# Fitting a helical minibinder to a Pseudomonas sugar-binding protein

The surface we are looking at is a row of strands and connecting loops on a sugar-binding protein from Pseudomonas, where aromatic and aliphatic side chains lie among polar ones. An 84-residue minibinder covered it with its second and third helices.

Target sequence: MQGRLSESINARGEQTHFRYDARGYLIESERPDGRIDRYEVDAAGQLMRYIDPAQKKLQFRYNRSGRVVERLDASG

Starting binder: MSEEEKKAEEEVREIAERMKELKKMMASIDASPEIYDLFDAAVRLYKRAKKEGLKEKKKILKKIKHLLSIISVLLEKAKEAQAQ

Co-folded model of the target and the binder:
């Protein structure tokens, strides 16, 4: 199963595009203005990294219950 | 009902509770349309998960949890931006 696109339209008639990986996890959002959010997911389905439109990265650590316990700015 | 089925149903209830909490937060901070779009995608998966057998349900529940994590991150960022 390849990545899938879906879309939604805001009140101004503009579309946000969502891309999913072959497993069905969301990996990318493209806003109507072309700004892109990217999401990296681990094998367990947990959000590992968020990359904003400015290419700034946030990494996440999880406890045993699956709750975020730390947000880290990633320099590389 | 098997132990695996009981666990999956517990996860369905936990996800429903988390979705309620996130929806309240979305309304309280006047969340952006793209966050609402992601929430709607989670709702569609939730409805699908309730109709599926155990094997497929477990796969969908992982997808929902991932979406809710993304929504949580985006809401935290939006909340921080409004705290000025």
């Amino acid at each position: 199963m390849q990545g899938r696109l879906s879309e939604s339209i805001n009140a101004r008639g503009e579309q946000t595009h969502f891309r999913y990986d072959a497993r069905g996890y969301l990996i990318e959002s493209e806003r109507p203005d072309g700004r892109i959010d990217r999401y990296e997911v681990d094998a367990a389905g947990q959000l590992m990294r968020y990359i904003d439109p400015a290419q700034k990265k946030l990494q996440f650590r999880y406890n045993r219950s699956g709750r975020v316990v730390e947000r880290l700015d990633a320099s590389g | 009902m098997s132990e695996e089925e009981k666990k999956a149903e517990e996860e369905v209830r936990e996800i429903a509770e988390r979705m309620k909490e996130l929806k309240k937060m979305m309304a309280s901070i006047d969340a952006s349309p793209e966050i609402y779009d992601l929430f709607d995608a989670a709702v569609r998966l939730y409805k699908r998960a309730k109709k599926e057998g155990l094997k497929e349900k477990k796969k969908i529940l992982k997808k929902i949890k991932h979406l809710l994590s993304i929504i949580s991150v985006l809401l935290e960022k939006a909340k921080e931006a409004q705290a000025q």

All structures and changes in binding were computed, and none was checked by experiment. Each trial mutated the working design, meaning the best binder so far.

## Trial 1: E34S+K62E+L67M+E80H

Binder E34, on helix 2, formed a salt bridge with target R31. On helix 3, K62 and L67 touched target Y25 and L26, and E80 paired with target R71.

The mutations appeared to leave predicted binding about the same, and were dropped. S34 met target T16, E62 stayed on target Y25, and M67 grazed target Y20. Both salt bridges vanished, suggesting neither was essential.

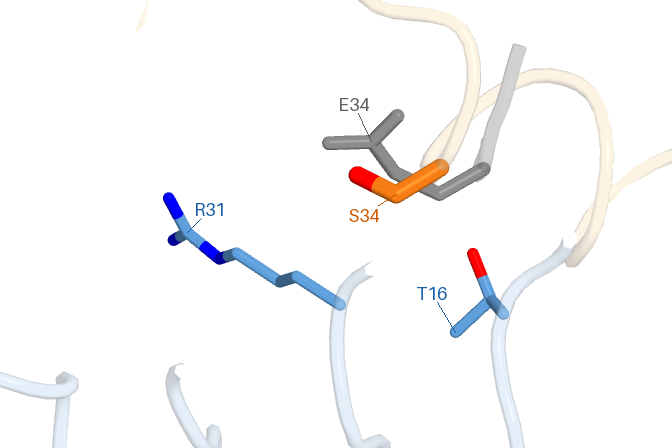
E34S beside target T16 and R31, with the old side chain gray, the new one orange and target residues blue. Each close-up shows one of several predicted models, with close polar atoms joined by dashes; the text goes by what most predictions agree on, which may be fewer bonds.

## Trial 2: L38F+I70V

Binder L38, on helix 2, rested on target F18 and L26, while I70, on helix 3, covered target L26, Y39 and L47.

Predicted affinity was compromised, so the working design stood. F38 kept its partners, but V70 lost target L47 and binder L67 left target L26. A shorter side chain beside a bulkier one may have packed unevenly.

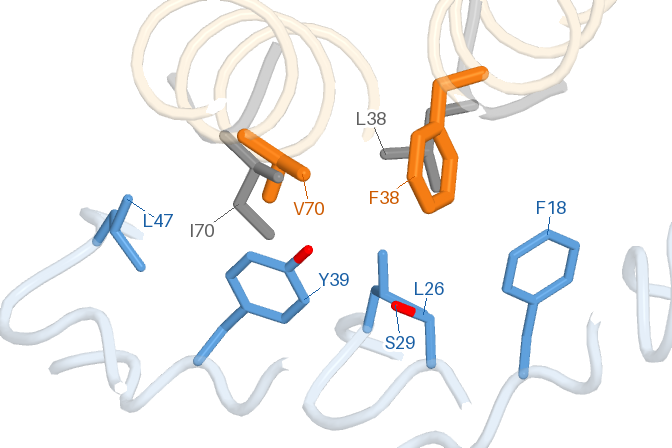
L38F+I70V with target F18, L26, Y39 and L47.

## Trial 3: K63N+K77F

Both lysines sat on helix 3, K63 against target G24 and Y25, and K77 against target Y50.

The computation gave far weaker binding, and the pair was discarded. The variant could not be placed reliably, leaving no contacts to explain why.

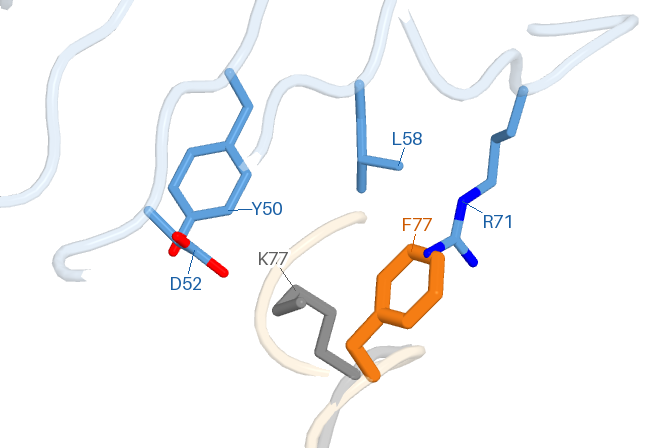
K77F, overlaid on the earlier pose, near target Y50, D52 and L58.

## Trial 4: Y36Q+L38I

On helix 2, Y36 had no lasting contact, and L38 lay on target F18 and L26.

Y36Q+L38I gave a better predicted binder, which became the working design. I38 kept those partners and Q36 stayed free, while binder E34 gained hydrogen bonds to target S29 and Y39, and binder D37 to target T16. Isoleucine's branching perhaps seated the helix better, though neither mutation was tested alone.

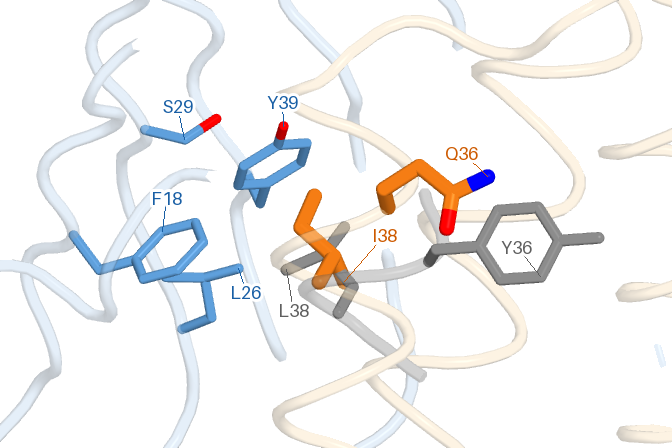
Y36Q+L38I with target F18, L26, S29 and Y39.

## Trial 5: D37Q+D40A+A41Q+R44Y

Binder D37 hydrogen-bonded to target T16 and touched target F18. The other positions, also on helix 2, lacked steady partners.

These mutations appeared to have little effect on modelled binding, and were left behind. Q37 retained only target F18, and Q41 brushed target Y20, so the hydrogen bond seemed dispensable.

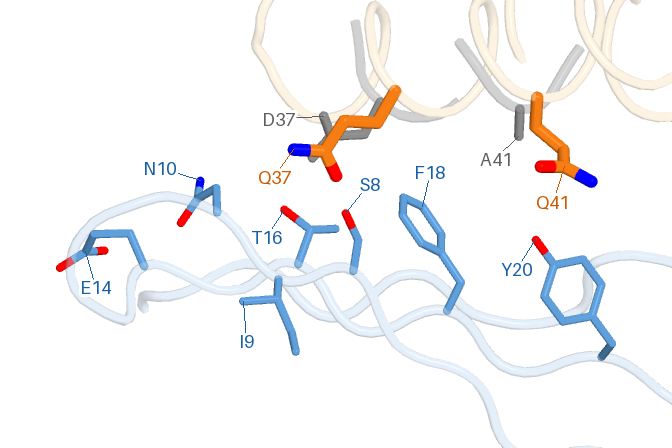
D37Q+A41Q near target T16, F18 and Y20.

## Trial 6: A41F+L67Y+L74I+E76Y

Binder A41 had no steady partner. On helix 3, L67 touched target L26, L74 touched target Y50, and E76 grazed target R71.

Predicted affinity was severely compromised, and the set was rejected. F41 reached target G3 and R4, Y67 moved to target Y20, Y76 met target R71, and I74 only skimmed target Y39. The binder shifted, and its E34 lost its salt bridge and hydrogen bonds. The added rings may have displaced the helices.

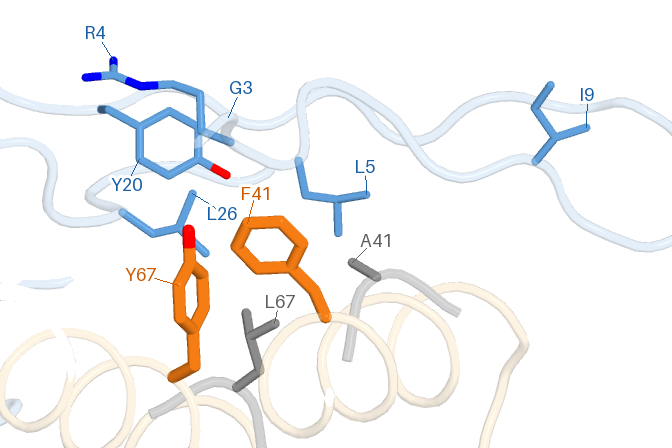
A41F+L67Y with target G3, R4, Y20 and L26.

## Trial 7: P33R+H66S

Binder P33, on helix 2, grazed target T16. H66, on helix 3, nestled among target Y25, L26, V41 and L47, hydrogen-bonding to the L26 backbone.

Weaker binding was computed, and neither mutation was kept. S66 touched target Y25 and G45, bonding to the latter's backbone, while R33 approached target R12. Repulsion between the arginines possibly contributed, but could not be separated from the serine's effect.

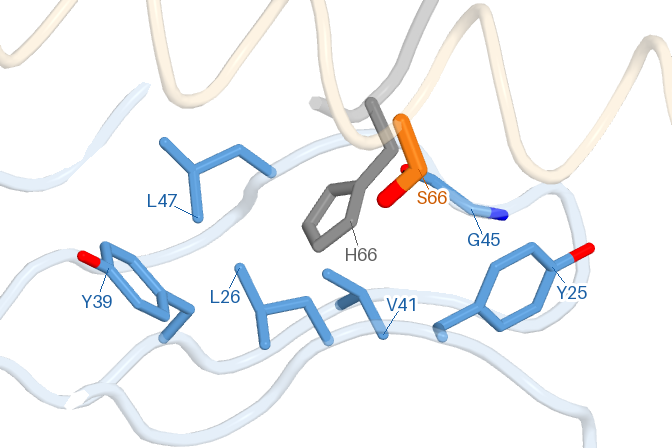
H66S among target Y25, L26, V41, G45 and L47.

## Trial 8: L67A+K77Y

Binder L67 leaned on target L26, and binder K77 on target Y50.

The pair made a far worse predicted binder and was dropped. Y77 spread over target Y50, D52 and L58, but A67 lost contact and binder E34 lost its hydrogen bonds. The ring apparently could not compensate for the missing leucine, and may itself have hurt.

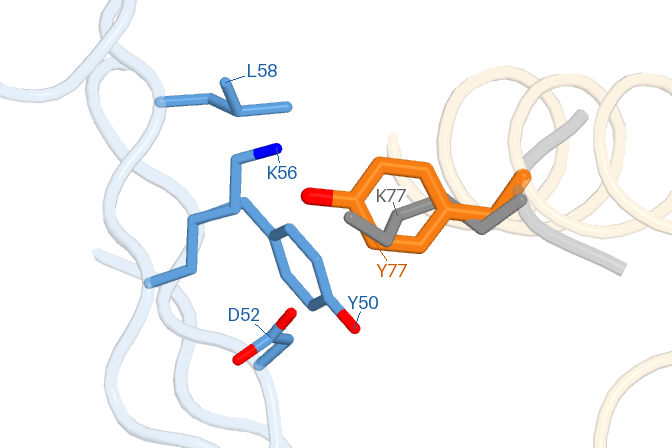
K77Y beside target Y50, D52 and L58.

## Trial 9: R48Q+S69M

Binder R48, on helix 2, had no stable contact, and S69, on helix 3, touched target L47.

R48Q+S69M appeared to improve predicted binding, and joined the working design. Q48 remained unengaged, while M69 reached target L47, F60 and V68. A flexible, nonpolar side chain plausibly suited that hydrophobic patch, although its effect was not isolated.

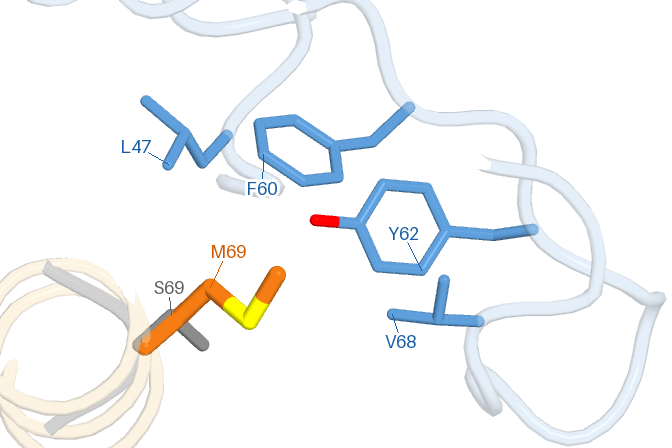
S69M with target L47, F60 and V68.

## Trial 10: M19V+H66Y+I70L+V73F

Binder M19, on helix 1, lacked a steady target partner. On helix 3, H66 occupied the hollow beside target Y25, I70 covered target L26, Y39 and L47, and V73 touched target Y50 and F60.

Expected affinity fell sharply, so nothing was retained. Y66 and L70 kept their partners and F73 added target L58, but binder M69 lost target L47 and binder E34 its bond to target Y39. Crowding along helix 3 was one possible cause.

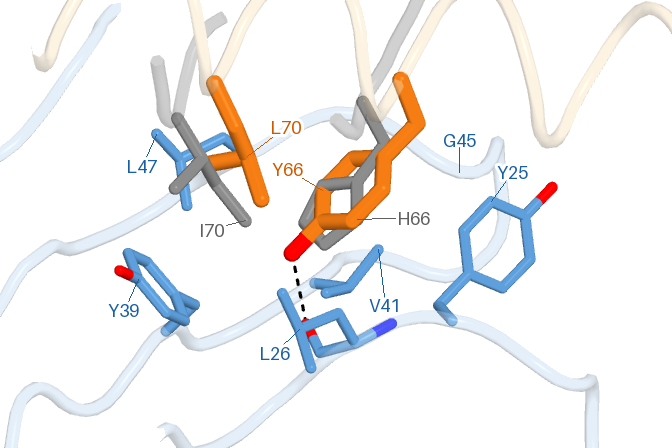
H66Y+I70L with target Y25, L26, Y39 and L47.

## Trial 11: M19L+D37A+A41R+H66Y

Binder M19 and A41 were unengaged, binder D37 contacted target T16 and F18, and H66 sat in its hollow.

The result was a better predicted binder, and all four mutations were carried forward. Y66 kept histidine's contacts and added target Q46, A37 touched target F18, and R41 lay on target Y20 despite the like charge of target R4. L19 made no contact, while binder K63 gained a hydrogen bond to the backbone of target R23. Broader packing at 41 and 66 may have helped.

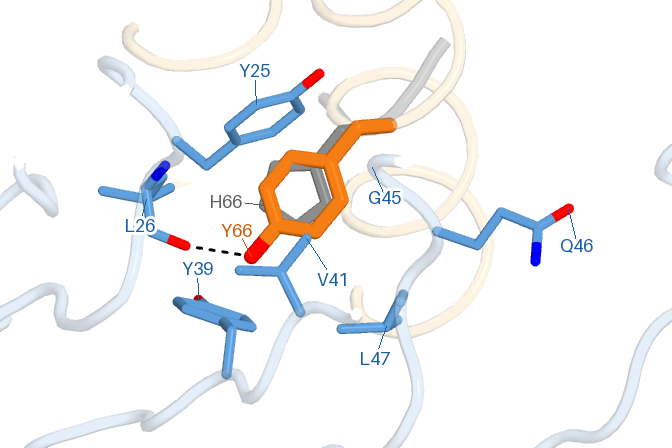
H66Y among target Y25, L26, V41, Q46 and L47.

## Trial 12: K63L+Y66S

Binder K63 contacted target R23 and Y25, and Y66 filled the neighbouring hollow.

The pair appeared to make little difference to computed binding, and was not adopted. L63 lay on target G24 and Y25, S66 formed a backbone hydrogen bond with target G45, and binder K62 met target Y25 and A44. These loop contacts perhaps offset the lost ring.

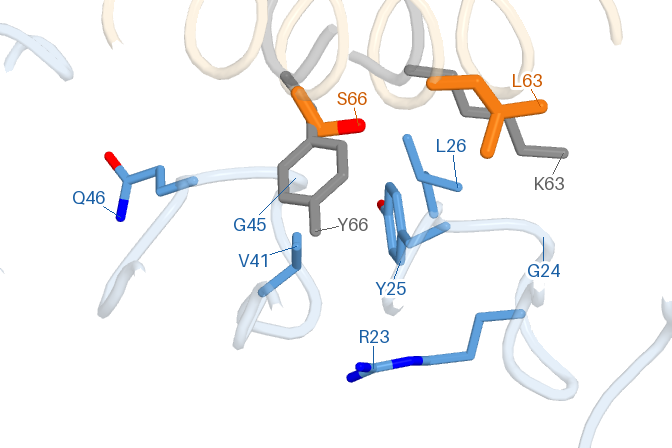
K63L+Y66S near target R23, G24, Y25 and G45.

## Trial 13: A37L+I38V+Y66M+L67I

Binder A37 and I38 shared target F18, while I38, Y66 and L67 all touched target L26.

Predicted affinity was heavily compromised, and the working design stayed. L37 spread onto target S8 and T16, and V38 kept its partners, but binder P33 left target E14 and P32. M66 lost the backbone bond to target L26, and I67 disengaged. Looser packing around target L26 probably contributed.

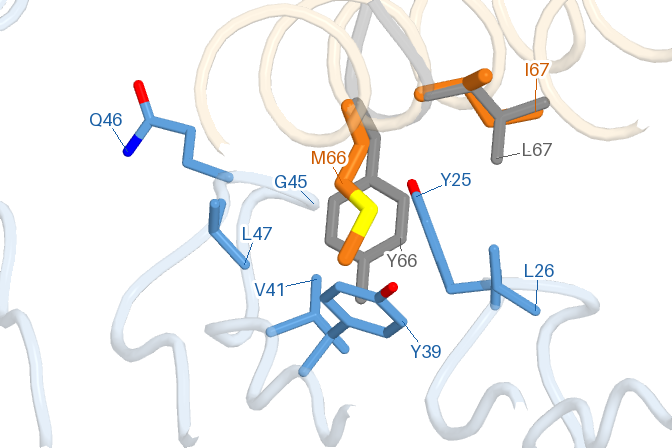
Y66M+L67I with target Y25, L26, V41 and L47.

## Trial 14: P33A+K63E

Binder P33 rested on target E14 and P32, and K63 contacted target R23 and Y25.

Computed binding was essentially unaltered, and the pair was set aside. A33 kept target E14, while E63 merely brushed target G24 and Y25, suggesting that the lost edge contacts mattered little.

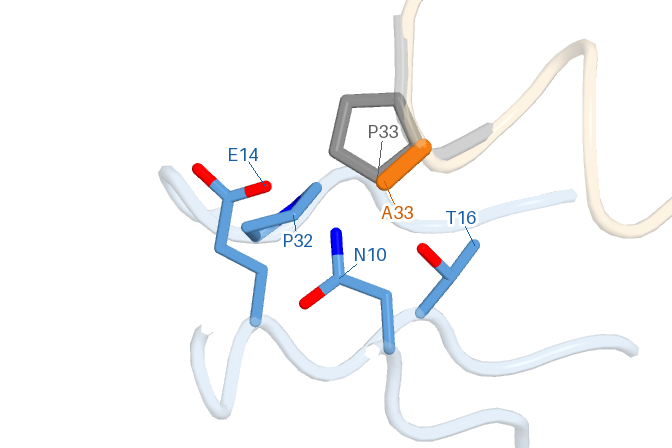
P33A near target E14 and P32.

## Trial 15: K63G+V73L

Binder K63 again started against target R23 and Y25, and V73 against target Y50 and F60.

The prediction was no real change in binding, so neither was kept. G63 lost the hydrogen bond and L73 held both aromatic partners, although binder I70 left target L47. A modestly larger aliphatic residue seemed tolerable at 73.

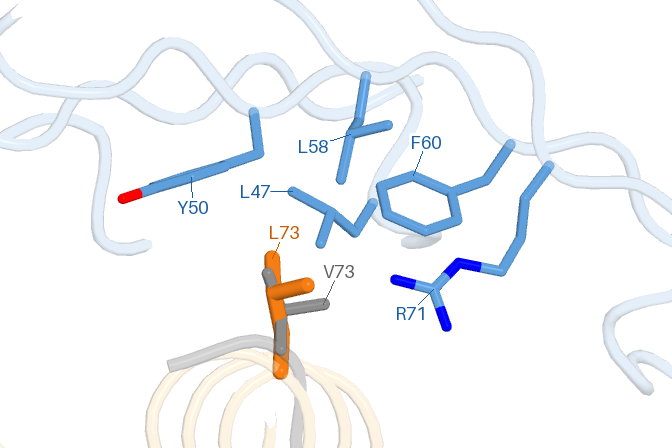
V73L with target L47, Y50 and F60.

## Trial 16: I38L+V73F

Binder I38 touched target F18 and L26, and V73 touched target Y50 and F60.

I38L+V73F appeared to impair predicted binding, and was discarded. Both kept their partners and F73 added target L58, but binder K63, I70 and L74 lost contacts with target R23, L47 and Y50, respectively. The ring may have crowded its neighbours, or leucine may have seated helix 2 less well.

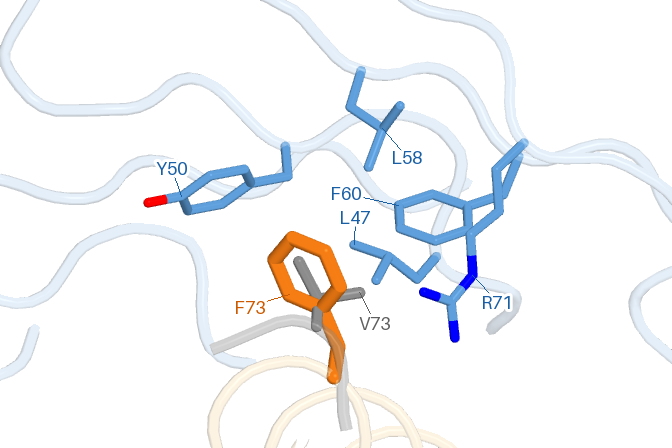
V73F with target L47, Y50, L58 and F60.

## What this target wants

The best design carried Y36Q+L38I, R48Q+S69M and M19L+D37A+A41R+H66Y, and was predicted to bind far better than the start.

Final binder: MSEEEKKAEEEVREIAERLKELKKMMASIDASPEIQAIFDRAVRLYKQAKKEGLKEKKKILKKIKYLLMIISVLLEKAKEAQAQ

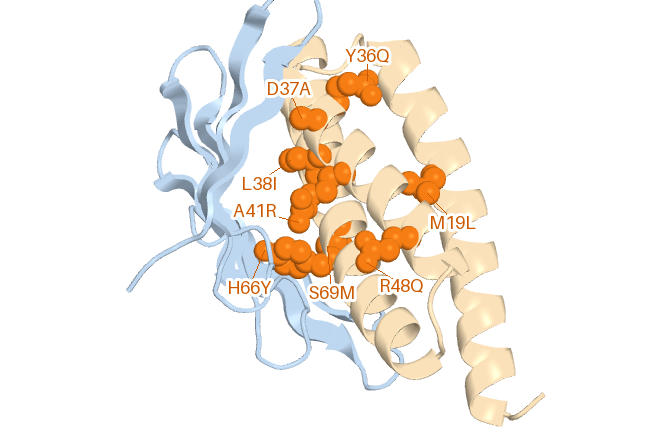
The final complex, with the target pale blue, the binder pale orange and side chains that differ from the start as orange spheres.

The predictions favored a nonpolar centre: binder I38, L67 and I70 around target L26, M69 reaching target L47, F60 and V68, and valine or leucine at 73 against target Y50 and F60. Around it, the best design placed E34 in a polar network with target S29, R31 and Y39, a small A37 on target F18, and R41 on target Y20. Binder position 66 accepted tyrosine or, alongside K63L, serine, each bonding to the target's backbone. Position 63 tolerated varied chemistry.

The predictions argued against aromatic residues at binder positions 38, 73 and 77, and against alanine, isoleucine or tyrosine at 67. Those mutations always came with others, so each remained a suspect rather than a proven cause.